# A minibinder against a tRNA pseudouridine synthase

The target, from a Chloroflexota tRNA pseudouridine synthase: MTGQDRYRATIEYDGTDFLGFQIQARGRTVQGEIEKTLQQVTQSSVRLDGAGRTDTGVHATGQVIAFNVKWKHSLTDLQRALNANLPDDIVISDLKL

The starting 82-residue binder: MKIYFYDPKNPIVIEGGKVKPLKKPSKDADVEIFGGSPRSEEFMKELLEKIKEKENPTKEEVKEIAHELLRKFIKERKKENQ

The two are predicted to dock like this:
């Protein structure tokens, strides 16, 4: 509810091996990988607010996402940690409050 | 072959090596890309150059070019954040 900050970032991803952006009942999705990585890095359950749905195989060079999380280190530290733990087909950039 | 590039301010289609405004999107594109960042223009320019180098690439060749270029951009971005 509160005690968290709201972050905004840009993502780039190769959609080839994803079933799309939005989490579904099963399958590998971009949202799913990012939320999993956020939990790994921040130790809390985080839900993305993302730009619309993309279909299976759709790529992005500049899709905007947002999320709320409590993080007590720098923006640079969060971005670096996320990128180090994200799979090779997703990168996050321009992280800001 | 068709490539849809979804820039919120200027959506385009790339067809037959030509860039046109995307007026009526459908699900007939071979490659679809969501753009809208400063880096999206760089990606688009490199993609067009690689497509032109192939002269009449097949659908599979266009998909592979986009796939490989995206992997390159993602790797370089991650190195910039090291």
């Amino acid at each position: 509810m509160t005690g968290q900050d709201r972050y905004r970032a840009t993502i780039e991803y190769d959609g080839t091996d994803f079933l799309g952006f939005q989490i579904q009942a099963r399958g590998r999705t971009v949202q799913g990988e990012i939320e999993k990585t956020l939990q790994q890095v921040t130790q809390s359950s985080v839900r993305l607010d993302g730009a619309g749905r993309t279909d299976t195989g759709v790529h992005a060079t500049g899709q905007v996402i947002a999320f709320n999380v409590k993080w007590k280190h720098s923006l640079t530290d969060l971005q670096r940690a996320l990128n180090a733990n994200l799979p090779d087909d997703i990168v996050i950039s321009d992280l800001k409050l | 072959m068709k490539i849809y590039f979804y820039d919120p301010k200027n959506p385009i289609v790339i067809e037959g090596g030509k860039v046109k405004p995307l007026k009526k999107p459908s699900k007939d594109a071979d490659v679809e890309i969501f753009g809208g960042s400063p880096r999206s223009e760089e990606f688009m320019k490199e993609l067009l150059e690689k497509i032109k180098e192939k002269e009449n690439p097949t659908k599979e060749e266009v998909k592979e070019i986009a796939h490989e270029l995206l992997r390159k951009f993602i790797k370089e971005r991650k190195k910039e954040n090291q």

The site includes the target's loop from Val58 to Gly62, which pairs with the binder's strand 4 and meets its helix 1. The binder's helix 2 crosses a neighbouring surface formed by the target's Glu12, Tyr13, Asp14, Asp89, Val91 and Ser93. All structures and changes in binding described here are predicted, not measured. Each candidate carries one change to the running best, initially the starting binder.

## Strand 4, its loop and helix 2

The first candidate is Phe34Ala. The binder's Phe34 rests against the target's Val58 and Ala60, while its backbone hydrogen-bonds to His59, Thr61 and Gly62. When this change is introduced, predicted binding is essentially unchanged, and the running best stands. Alanine loses Val58 and the Gly62 bond but keeps the rest, suggesting that the ring adds little net benefit.

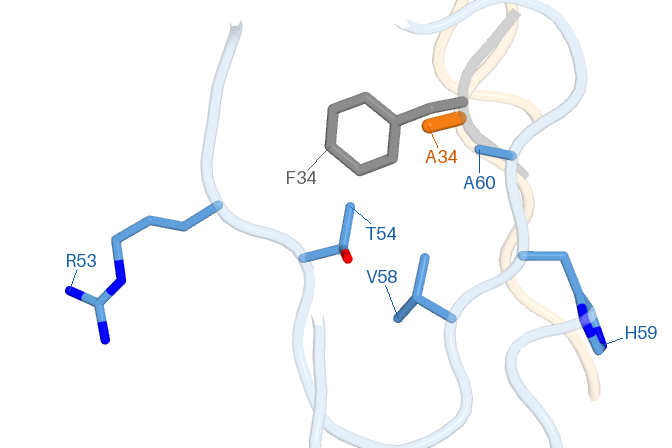
Phe34Ala beside the target's Val58, His59 and Ala60, with the old side chain gray, the new one orange and target residues blue. In every panel, a dashed line is a polar contact in that particular model; the text follows the consensus of the predictions, so the two can differ.

Ile74Thr alters a helix 2 residue nestled among the target's Tyr13, Asp14, Asp89 and Val91. This binder is expected to bind far less avidly than the running best. Threonine reaches only Val91. Smaller and more polar, it probably leaves a hydrophobic patch poorly covered.

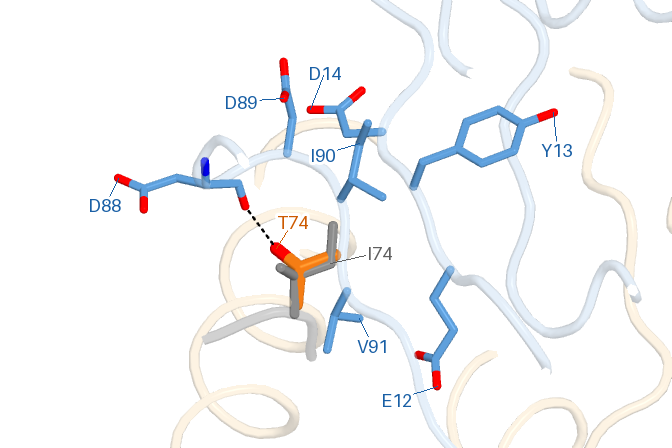
Ile74Thr among the target's Tyr13, Asp14, Asp89 and Val91.

Ser37Thr replaces a loop serine that hydrogen-bonds to the backbone of the target's Thr61. The modelled form performs on a par with the running best and is not kept. Threonine merely grazes the target's Thr10, Thr61 and Gly62, so the lost bond appears dispensable.

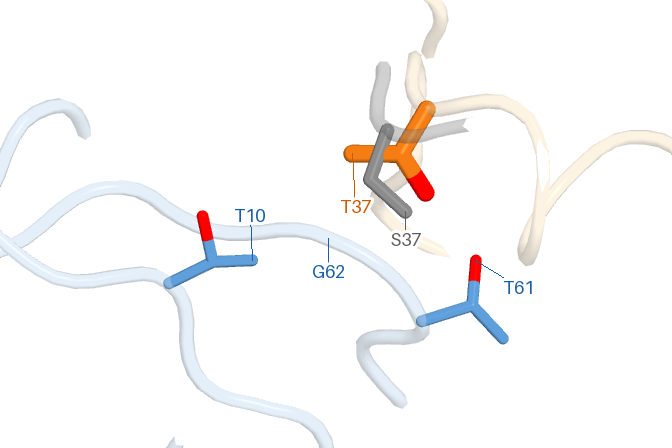
Ser37Thr near the target's Thr10, Thr61 and Gly62.

Val31Ser changes a strand 4 residue that only brushes the target's His59. With it, predicted binding weakens. Serine brushes His59 too, so the contacts offer no explanation. Valine favors strand conformations and may help hold the binder's edge in shape.

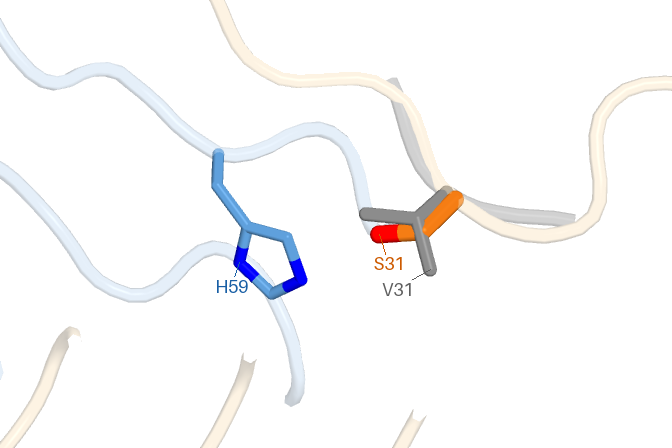
Val31Ser beside the target's His59.

Phe34Ile replaces the ring lying against the target's Val58 and Ala60. The model has this binder holding the target more avidly, and it becomes the running best. Isoleucine preserves those contacts and the backbone bonds, and also reaches the target's Gln63. Its branched side chain plausibly suits both the strand and the space available.

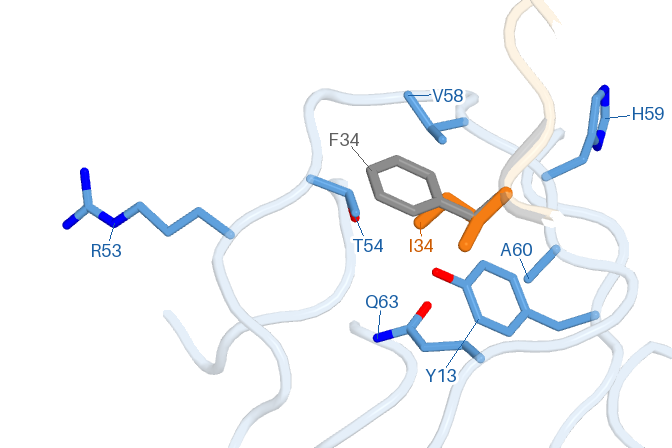
Phe34Ile with the target's Val58, Ala60 and Gln63.

Arg77Tyr removes a helix 2 arginine that forms a salt bridge with the target's Glu12 and lies over Val91 and Ser93. This form is predicted to outperform the running best and takes its place. Tyrosine still covers Val91 and Ser93 and hydrogen-bonds to the target's Gln79, while the binder's Arg39 now meets Glu12. A rigid ring may cover this surface better than a flexible chain, with Arg39 compensating for the lost charge pairing.

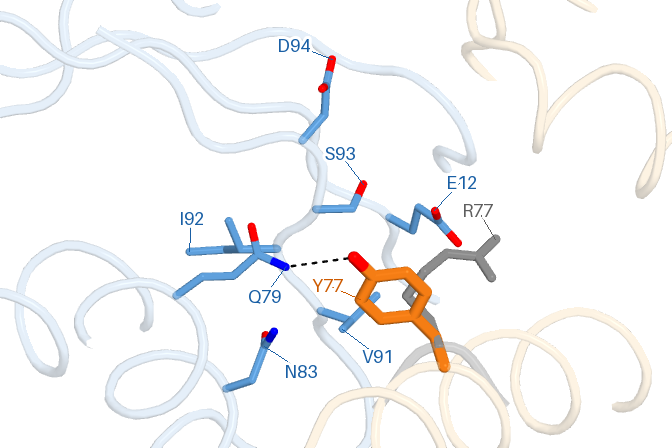
Arg77Tyr with the target's Glu12, Gln79, Val91 and Ser93.

## Helix 1 and the C-terminus

The running best now carries Phe34Ile + Arg77Tyr. Ser40Gln lengthens a helix 1 residue that hydrogen-bonds to both the backbone and the side chain of the target's Thr61. Once it is introduced, computed binding weakens. Glutamine makes neither bond, probably because its polar end extends too far for so close a partner.

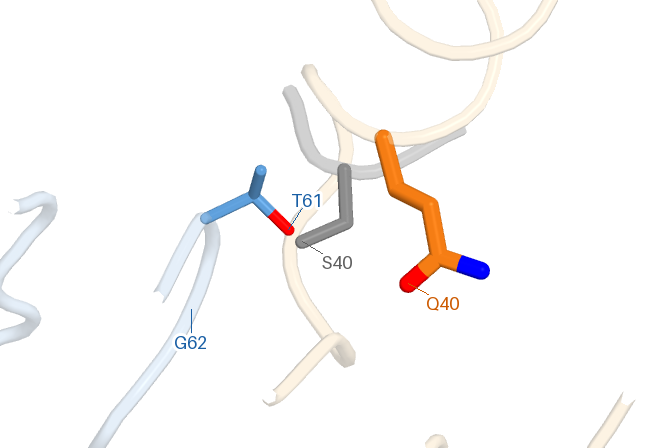
Ser40Gln beside the target's Thr61 and Gly62.

Gln82Tyr changes the binder's last residue, which has only glancing contact with the target's Arg80. This binder is expected to bind less avidly than the running best. Tyrosine skims the target's Asn83 instead and finds no surface to settle on. These faint contacts do not account for the loss.

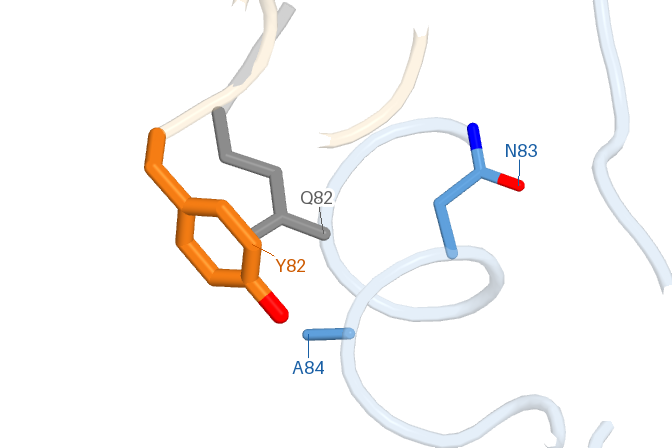
Gln82Tyr near the target's Asn83 and Ala84.

Ser40Arg puts a long, charged side chain in place of the serine bonded to the target's Thr61. In the prediction, this form performs far worse than the running best. Like glutamine, arginine loses both bonds and hardly meets Thr61. Together, the two candidates suggest that the position needs a short hydrogen-bonding group.

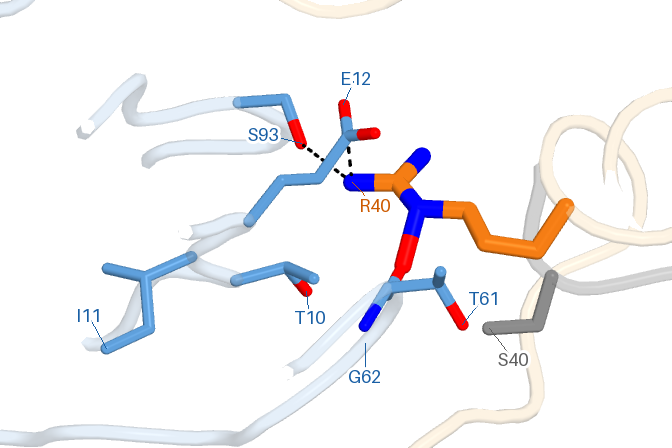
Ser40Arg near the target's Glu12, Thr61 and Gly62.

## The face of helix 2

Tyr77Gln removes the ring that covers the target's Val91 and Ser93 and bonds to Gln79. With this change, predicted binding is weakened, so tyrosine stays. Glutamine still touches Val91 and Ser93 but hydrogen-bonds to the target's Glu12, and the binder's Arg71 loses its salt bridges to Asp17 and Asp89. Since arginine also trails tyrosine at position 77, the aromatic surface or its reach to Gln79 seems more useful than a link to Glu12.

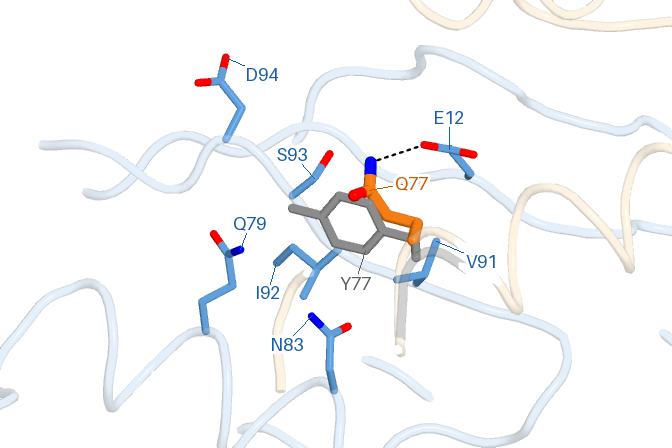
Tyr77Gln with the target's Glu12, Gln79, Val91 and Ser93.

Leu70Val shortens a side chain that touches the target's Tyr13, Asp14 and His59. This binder is modelled as binding about as avidly as the running best, which is retained. Valine keeps Asp14 and His59 but loses Tyr13, and the binder's Arg71 again parts from Asp17 and Asp89. A smaller hydrophobic residue apparently suffices.

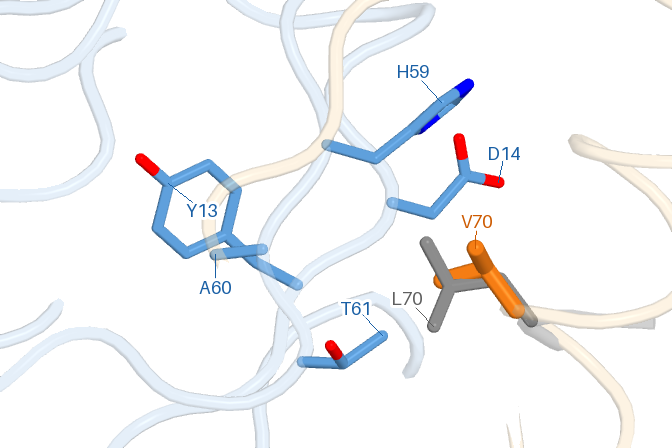
Leu70Val beside the target's Tyr13, Asp14 and His59.

## The end of strand 4 and the acidic rim

Ile34Ala trims the side chain that meets the target's Val58, Ala60 and Gln63. This form is computed to perform worse than the running best. The backbone bonds survive, but Val58 and Gln63 are out of reach. Alanine thus matches phenylalanine yet trails isoleucine, which points to a benefit from isoleucine's particular fit.

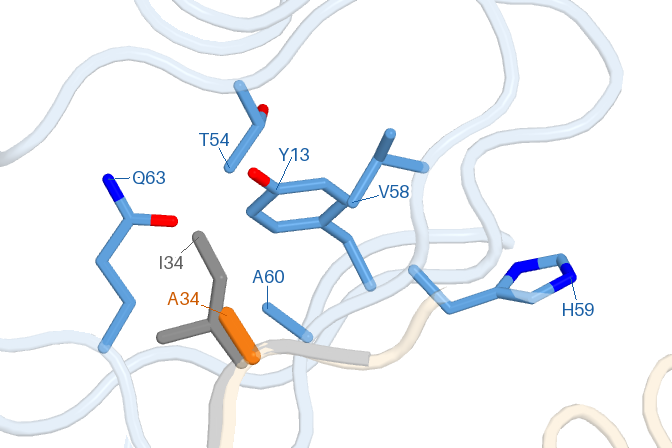
Ile34Ala with the target's Val58, Ala60 and Gln63.

Gly35Leu adds a side chain just after strand 4, where glycine lightly touches the target's Thr61 and Gly62. When it enters the running best, predicted binding falls sharply. Leucine makes the same faint contacts, and the binder's Ile33 loses touch with Thr61. The loop may need a backbone conformation that only glycine adopts easily.

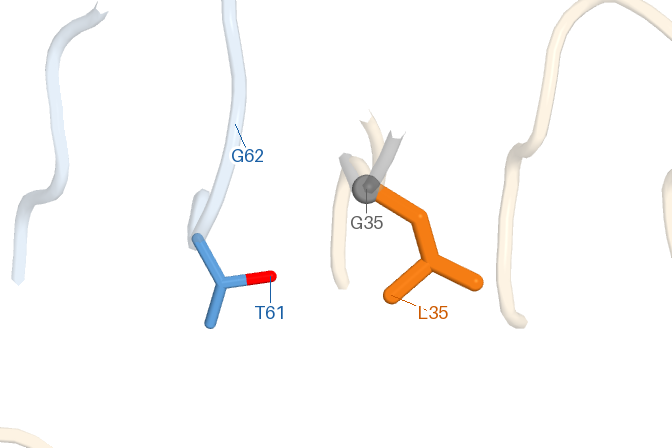
Gly35Leu beside the target's Thr61 and Gly62.

Gly35Asn tries a polar residue at the same glycine, next to the target's Thr61 and Gly62. This binder is expected to bind much less avidly than the running best. The contacts are unchanged and leave the result unexplained. That polar and hydrophobic replacements both fare poorly suggests a constraint of space or backbone shape.

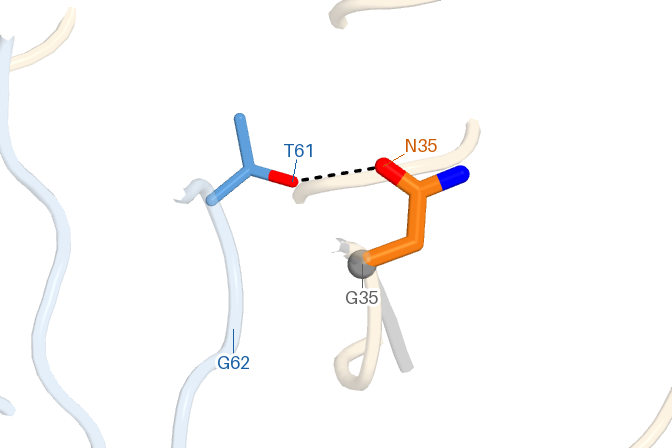
Gly35Asn beside the target's Thr61 and Gly62.

Arg71Asn removes a helix 2 arginine that forms salt bridges with the target's Asp14, Asp17, Asp88 and Asp89. The modelled form performs on a par with the running best and is not adopted. Asparagine retains only a glancing contact with Asp14. The bridges probably yield little net gain, since charged groups give up favorable contacts with water in order to pair.

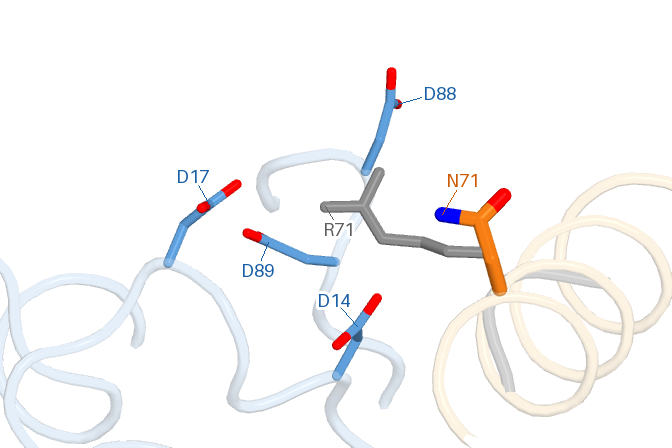
Arg71Asn facing the target's Asp14, Asp17, Asp88 and Asp89.

Ile34Trp places a large ring system where isoleucine contacts the target's Val58, Ala60 and Gln63. With it, predicted binding is weakened. Tryptophan keeps the backbone bonds and Ala60 but trades Val58 and Gln63 for the target's Thr54. Shape appears to count for more than bulk here.

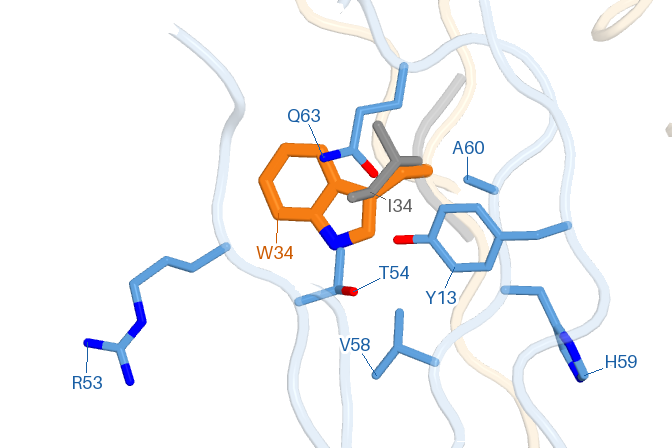
Ile34Trp with the target's Thr54, Val58, Ala60 and Gln63.

## What this target wants

The best design overall carries Phe34Ile + Arg77Tyr. It is predicted to bind far better than the starting binder, and its interface is modelled with confidence.

Its sequence is: MKIYFYDPKNPIVIEGGKVKPLKKPSKDADVEIIGGSPRSEEFMKELLEKIKEKENPTKEEVKEIAHELLRKFIKEYKKENQ

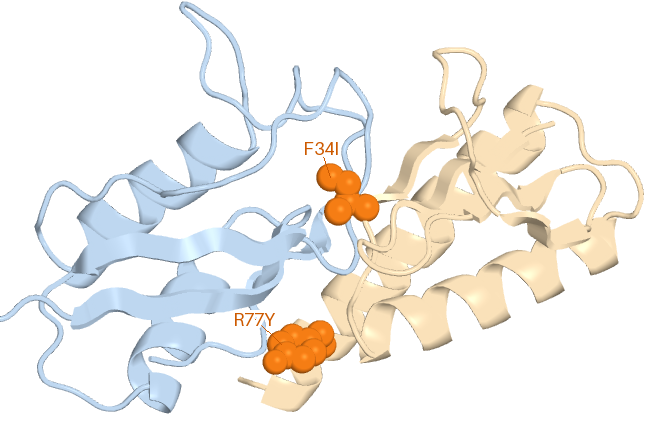
The whole final complex, with the target pale blue, the binder pale orange and the changed side chains, Ile34 and Tyr77, as orange spheres.

The predictions favor a binder strand that pairs with the backbone of the target's His59, Thr61 and Gly62. On that strand, position 34 does best with isoleucine, ahead of alanine or an aromatic ring, and position 31 prefers valine to serine. Position 35 favors glycine, and position 40 a small serine that can bond to the target's Thr61.

On helix 2, they favor hydrophobic Ile74 against the target's Tyr13, Asp89 and Val91, and aromatic Tyr77 over Val91 and Ser93 with a bond to Gln79. The binder's Lys78 bonds to the target's backbone at Leu86, Pro87 and Ile90, and its His67 to Asp14 and Thr16, but neither is tested. Positions 37, 70 and 71 tolerate the replacements tried, even at the cost of a hydrogen bond or salt bridges.

The changes the predictions most disfavor are a side chain at position 35, a long one at 40 and a smaller, polar one at 74. Tyrosine at the binder's C-terminus is also best avoided.